# A nanobody against a Streptosporangiaceae anti-sigma factor antagonist

The target, an anti-sigma factor antagonist from Streptosporangiaceae (possibly one domain of it): MTMLSLTTTDHPAVTVITLDGEIDVLTADHLRQSIDQALARGRSRLVIDAAGLGFCDSGGLHTLIAGQRRATSAGGWLHLAHAHGYLQRLLELTQLIELFPRDPQLERLLRR

The starting nanobody: EVQLVESGGGLVQAGGSLRLSCVASGITLGGSINAWYRQPPGNERDWVATIFGDVLVYADSVKGRFTVSRDNAKNTLYLQMNSLEPEDTATYYCWDVFGDIWGQGTLVTVSS

The predicted pose of the binder on its target:
């Protein structure tokens, strides 16, 4: 059985939502809700950690892009960390990766 | 049989316009990521534009002049090219990213 687990961690400078599992039509709403909840708390600098993400369909990608738009509208940003495999190559070839810019100081603050 | 077929290329004077079409059969474009690439004579394929739902992204060299669109009912991807320059001379290819299928290309020649 494939699931999506989300863990949200508020660091002083950023909020990290860590993904484990798969994003599809059934689980994408959980990601949207986690992003919405972080924004409602005034956390507009978001990192989506995709190291444990095994699959992401078009609905999942739409959710990430919508989250990025909302974070930017709130004065922050949304970064997609540790995208890998087919998803990373797909985002690079389509230039959609440019929608998720990396903060140069992020690694220093996160110590991952 | 799955295929993408481009059309609409031809010879056009600088400053002119062309609309390219990419008709898909055996695969549905709606819900996928679609892109246009071009290959100038003697060069590698370069990314031109990507469409994913309502997300549209363009190479800097074509922003403001080219518009990508998709008609899901006709299963057809379009590239409207305005204010054409000689540097736009290339074979233009459409790509359905999730299906990993390319068209055969259509040649656009822009004369001075």
């Amino acid at each position: 059985m494939t699931m999506l687990s989300l863990t949200t961690t508020d660091h002083p400078a950023v909020t990290v939502i860590t993904l484990d599992g798969e994003i599809d039509v059934l689980t994408a709403d959980h990601l949207r809700q986690s992003i919405d909840q972080a924004l409602a708390r005034g956390r507009s600098r978001l990192v989506i950690d995709a190291a444990g993400l095994g699959f992401c369909d078009s609905g999942g990608l739409h959710t990430l892009i919508a989250g990025q738009r909302r974070a930017t509208s709130a004065g922050g940003w949304l970064h997609l960390a540790h995208a890998h495999g087919y998803l990373q190559r797909l985002l690079e070839l389509t230039q959609l990766i440019e929608l998720f810019p990396r903060d140069p100081q992020l690694e220093r603050l996160l110590r991952r | 049989e799955v295929q993408l077929v481009e059309s609409g290329g031809g010879l056009v004077q600088a400053g002119g316009s062309l609309r390219l079409s990419c008709v898909a059969s055996g695969i549905t474009l709606g819900g996928s990521i679609n892109a246009w690439y071009r290959q100038p004579p003697g060069n590698e394929r370069d990314w031109v534009a990507t469409i994913f739902g309502d997300v549209l992204v363009y190479a800097d060299s074509v922003k403001g002049r080219f518009t990508v669109s998709r008609d899901n009912a006709k299963n057809t991807l379009y590239l409207q090219m305005n204010s054409l320059e000689p540097e736009d001379t290339a074979t233009y290819y459409c790509w359905d990213v999730f299906g990993d299928i390319w068209g055969q290309g259509t040649l656009v020649t822009v004369s001075s």

The site spans the target's helical residues Ser58 to Arg69 and Leu90 to Leu99, including a loop at Gln95. Its leucines and Ile65 offer a largely nonpolar surface. Numbering runs sequentially along each chain, without an antibody scheme.

Every structure and outcome here is computed, and none is measured at the bench. Each variant is made from, and compared with, the best design so far, called the incumbent.

## CDR2 and the target's helices

Does F52N with G53D cost us any binding? The binder's Phe52 rests on the target's Leu61, His62, Ile65 and Leu96, while Gly53 has no lasting contact. Yes, predicted binding falls sharply, and no reliable pose emerges. Polar asparagine probably suits this greasy patch poorly, though losing glycine's flexibility could also matter.

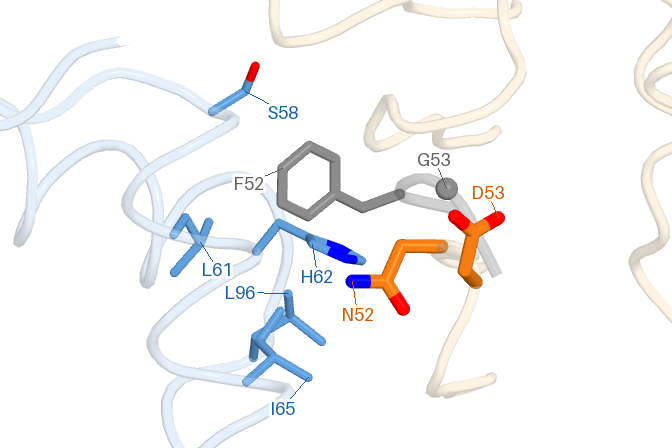
F52N and G53D beside the target's Leu61, His62, Ile65 and Leu96, with old side chains gray, new ones orange and target residues blue. Dashes in these pictures mark polar contacts in a single prediction; the description keeps to bonds found in a majority of the models.

Suppose someone swaps in F52I alone, keeping that patch's partner nonpolar. Would that be an upgrade? No, it is a large predicted downgrade, with the pose uncertain. Hydrophobicity alone seems insufficient, as branched isoleucine lacks the ring's reach and flat face.

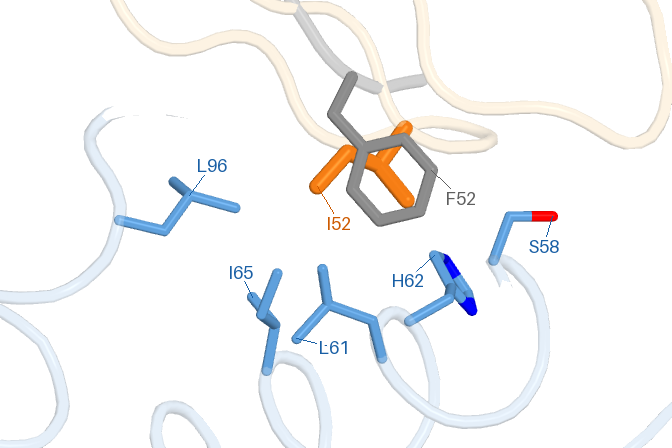
F52I near the target's Leu61, His62, Ile65 and Leu96.

Is binding lost with T50S and V57E? The binder's Thr50 hydrogen-bonds to the backbone of the target's Thr94 and packs against Thr94 and Leu96, both of which Val57 only grazes. Yes, modelled binding declines steeply, leaving no dependable pose. Serine keeps the hydroxyl but drops a methyl, and glutamate brings charge near a leucine. Either could be responsible.

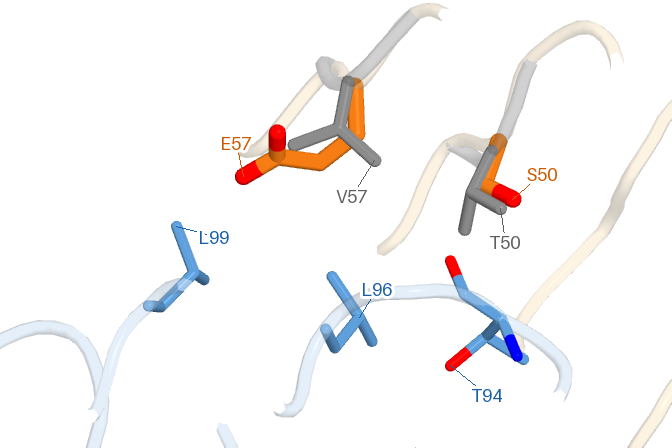
T50S and V57E laid onto the incumbent's pose, near the target's Thr94, Leu96 and Leu99.

Do D54Q and V55T cost anything? The binder's Asp54 forms a salt bridge with the target's Arg69, and Val55 touches the target's Leu99. Yes, expected binding drops heavily, and the placement is unresolved. Removing the charge pairing and making a nonpolar contact polar may both hurt.

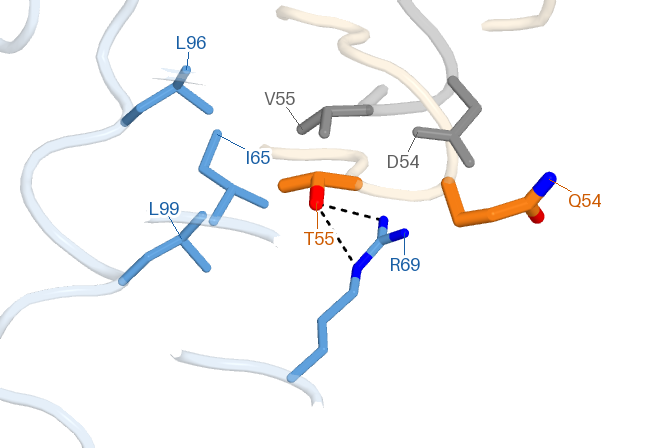
D54Q and V55T near the target's Ile65, Arg69, Leu96 and Leu99.

Would V55P with V97I be an upgrade? The binder's Val55 meets the target's Leu99, and Val97 in CDR3 meets Leu90 and Thr94. No, the prediction is far worse, without a trustworthy pose. Proline may distort CDR2, or isoleucine may crowd its neighbors.

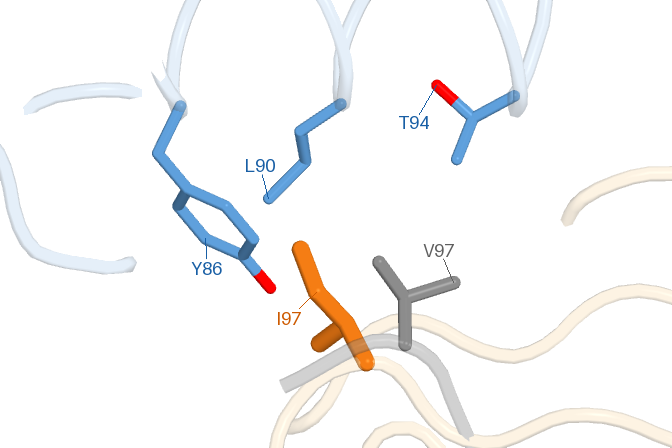
V97I laid onto the incumbent's pose, near the target's Tyr86, Leu90 and Thr94.

## CDR1 and CDR2 around the target's Leu96

Is binding lost with I33V and V57K? The binder's Ile33 lies against the target's Leu90, Thr94 and Leu96, and Val57 skims the last two. Yes, computed binding declines greatly, and no pose is convincing. Shortening position 33 may leave a gap, while lysine puts charge beside nonpolar surface.

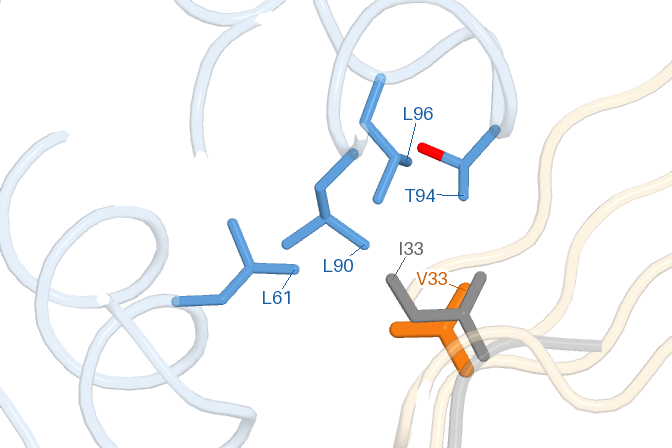
I33V among the target's Leu61, Leu90, Thr94 and Leu96.

Do F52K and G53S cost us binding? They replace the ring on the target's Leu61, His62, Ile65 and Leu96, and the glycine next to it. Yes, the predicted loss is large and the pose unsettled. Asparagine, isoleucine and lysine have now all fared badly at 52, suggesting a need for the ring, though only isoleucine is tested alone.

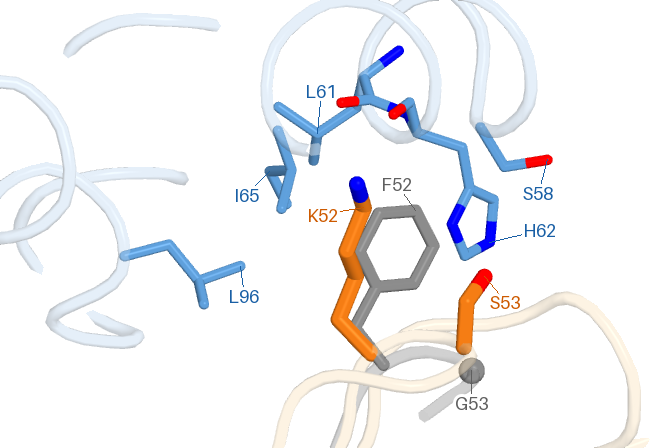
F52K and G53S laid onto the incumbent's pose, near the target's Leu61, His62, Ile65 and Leu96.

## CDR3 and the target's Ser58 and Leu90

Suppose someone swaps in F98G, where the binder's Phe98 contacts the target's Ser58 and Leu90. Is that an upgrade? No, it is a predicted downgrade, with no firm pose. Glycine presumably leaves that surface uncovered and loosens the loop.

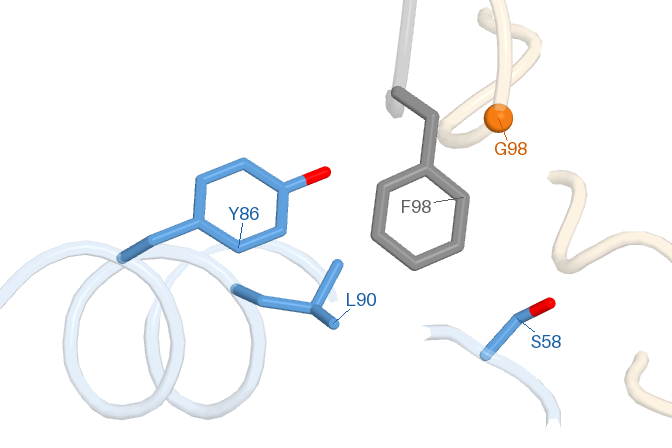
F98G beside the target's Ser58, Tyr86 and Leu90.

Is binding lost with F98W, which offers those same target residues a larger ring? Yes, modelled binding declines sharply, and the pose is doubtful. Together with the glycine result, this suggests a space that needs filling but cannot take tryptophan's rigid bulk.

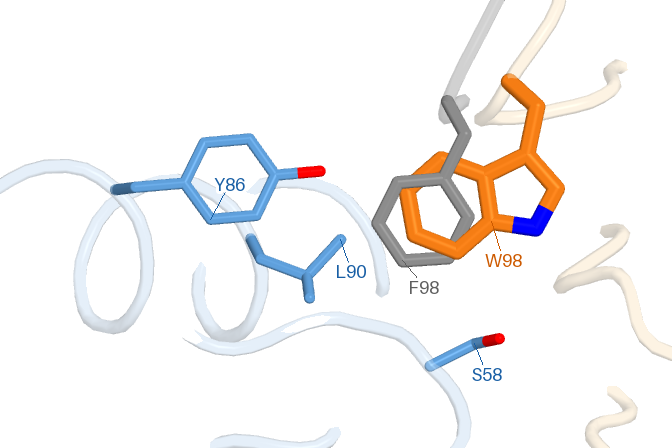
F98W beside the target's Ser58, Tyr86 and Leu90.

Does I33T with V97M cost anything? Both original binder residues touch the target's Leu90 and Thr94, and Ile33 also reaches Leu96. Yes, much of the expected binding goes, along with any clear pose. Threonine may be too small and polar, or methionine too long for position 97.

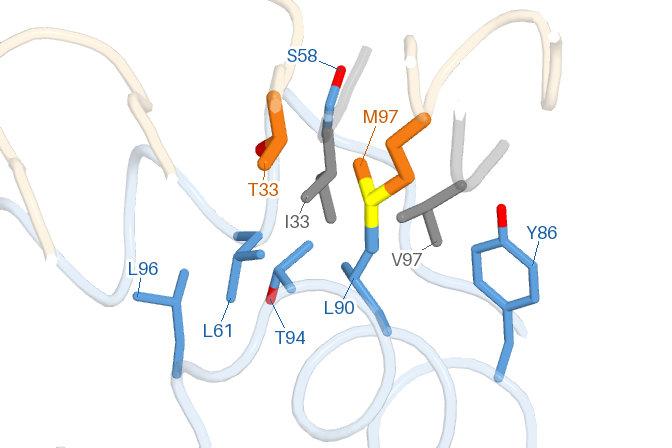
I33T and V97M near the target's Leu61, Leu90, Thr94 and Leu96.

## The edges of the interface

Would G31L with D54W be an upgrade? The binder's Gly31 brushes the target's Ser58, and Asp54 pairs with Arg69. No, it is a severe computed downgrade, and the placement is uncertain. As with D54Q, the salt bridge becomes impossible, but added bulk at either position could also be to blame.

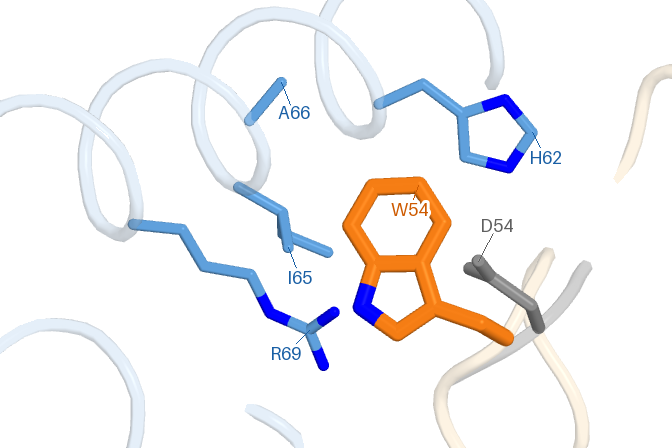
D54W near the target's His62, Ile65, Ala66 and Arg69.

Is binding lost with V57L and F98M? The binder's Val57 just reaches the target's Thr94 and Leu96, while Phe98 sits on Ser58 and Leu90. No, predicted binding is gained, and this variant becomes the incumbent. The binder's Leu57 now packs against the target's Gln95 and Leu96, and Met98 against Asp57 and Ser58. Meanwhile the binder's Ile33 loses the target's Leu90, and Phe52 loses Leu96. Leucine's reach and methionine's flexibility may each improve the fit, but their shares cannot be separated.

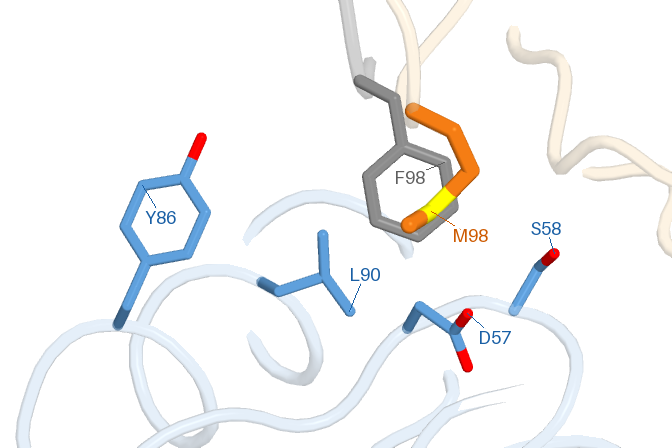
F98M near the target's Asp57, Ser58, Tyr86 and Leu90.

Do L56T and G99R cost us anything, given that neither the binder's Leu56 nor its Gly99 steadily touches the target? No, modelled binding improves, and both edits join the incumbent. Neither new residue makes a lasting contact, although the binder's Ile33 regains the target's Leu90. The contacts do not really explain the gain, which may come from loop shape.

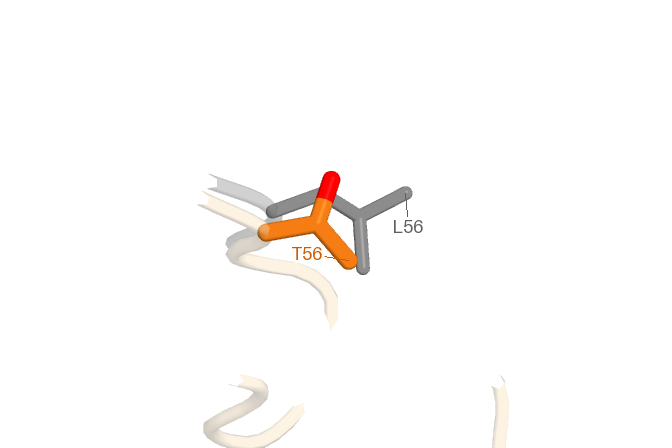
L56T, with no target residue close enough to be drawn.

## CDR1 and the target's Thr94 and Leu96

Suppose someone swaps in I33L, where the binder's isoleucine touches the target's Leu90, Thr94 and Leu96. Would that be an upgrade? Yes, a predicted upgrade, and it becomes the incumbent. Leu33 keeps Thr94 and Leu96 but lets go of Leu90. The binder's Met98 gains the target's Leu61, while Gly31 loses a backbone hydrogen bond to the target's Ser58. Moving the branch outward while keeping the volume may let neighboring side chains settle better.

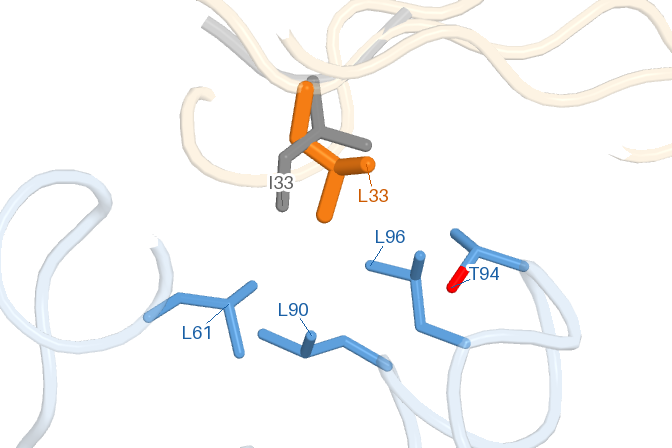
I33L among the target's Leu61, Leu90, Thr94 and Leu96.

Is binding lost with G31D and L33G? The binder's Gly31 lightly touches the target's Ser58, and Leu33 covers Thr94 and Leu96. Yes, expected binding declines steeply. Asp31 still only grazes Ser58, and Gly33 holds no steady contact. The binder's Phe52 recovers the target's Leu96, but Trp47 loses Thr94, Thr50 loses Leu96 and Leu57 loses Gln95. A cavity at 33 plausibly unsettles the surrounding packing, though the aspartate may contribute.

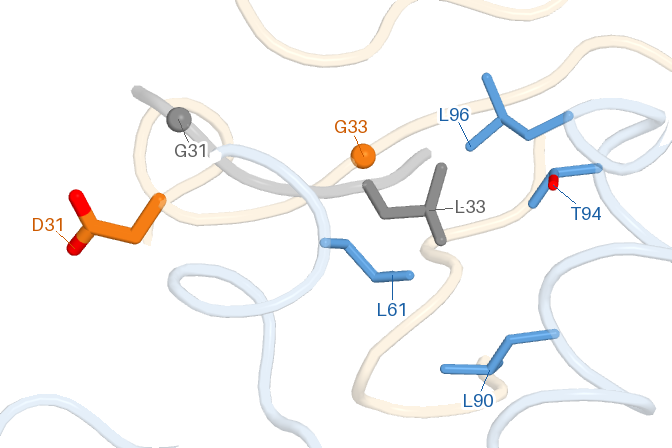
L33G and G31D, shown with the target's Leu61, Leu90, Thr94 and Leu96.

Does L33N with V97T cost us binding? Both original binder residues rest on the target's Thr94, and Leu33 also on Leu96. Yes, the predicted loss is large, with no credible pose. The replacements are similar in size but polar, so burying them is probably costly.

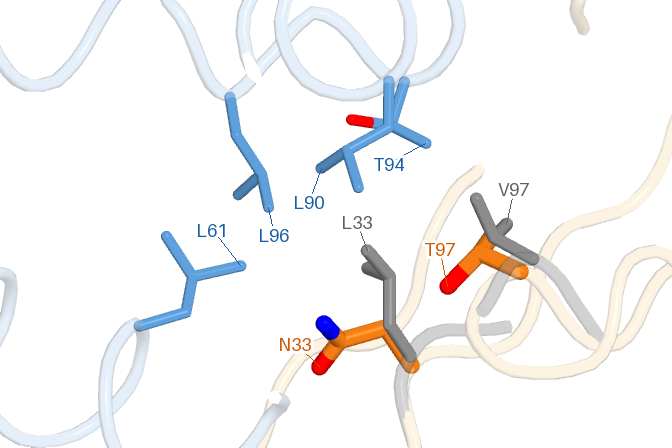
L33N and V97T laid onto the incumbent's pose, near the target's Leu61, Leu90, Thr94 and Leu96.

## What this target wants

The best design carries I33L, L56T, V57L, F98M and G99R. It is predicted to bind far better than the start, with a confidently modelled interface.

Its sequence: EVQLVESGGGLVQAGGSLRLSCVASGITLGGSLNAWYRQPPGNERDWVATIFGDVTLYADSVKGRFTVSRDNAKNTLYLQMNSLEPEDTATYYCWDVMRDIWGQGTLVTVSS

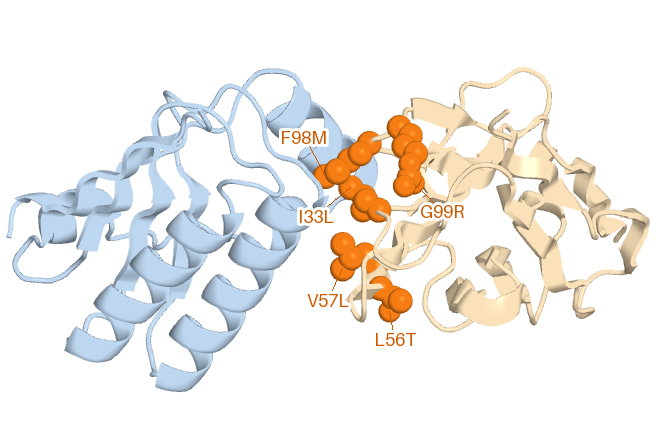
The whole final complex, with the target pale blue, the binder pale orange and side chains that differ from the start as orange spheres.

The predictions favor closely fitted nonpolar side chains. On the binder, that means phenylalanine at 52 against the target's Ser58, Leu61, His62 and Ile65, and leucine at 33 against Thr94 and Leu96. With less certainty, since they are only tested in pairs, it also means leucine at 57 against the target's Gln95 and Leu96, valine at 97 against Thr94, and methionine at 98 across Asp57, Ser58, Leu61 and Leu90.

The favored design also keeps its polar anchors: the binder's Asp54 pairs with the target's Arg69, and Thr50 and Tyr37 hydrogen-bond to the backbone of Thr94 and Leu93, respectively. Tyr37 is never varied, nor are the binder's Trp47, on the target's Thr94 and Gln95, and Trp95, on Leu93.

The predictions disfavor replacing the ring at 52 or putting glycine or tryptophan at 98. On the weaker evidence of paired edits, they also disfavor small or polar residues at 33, charge at 57, and losing the acid at 54.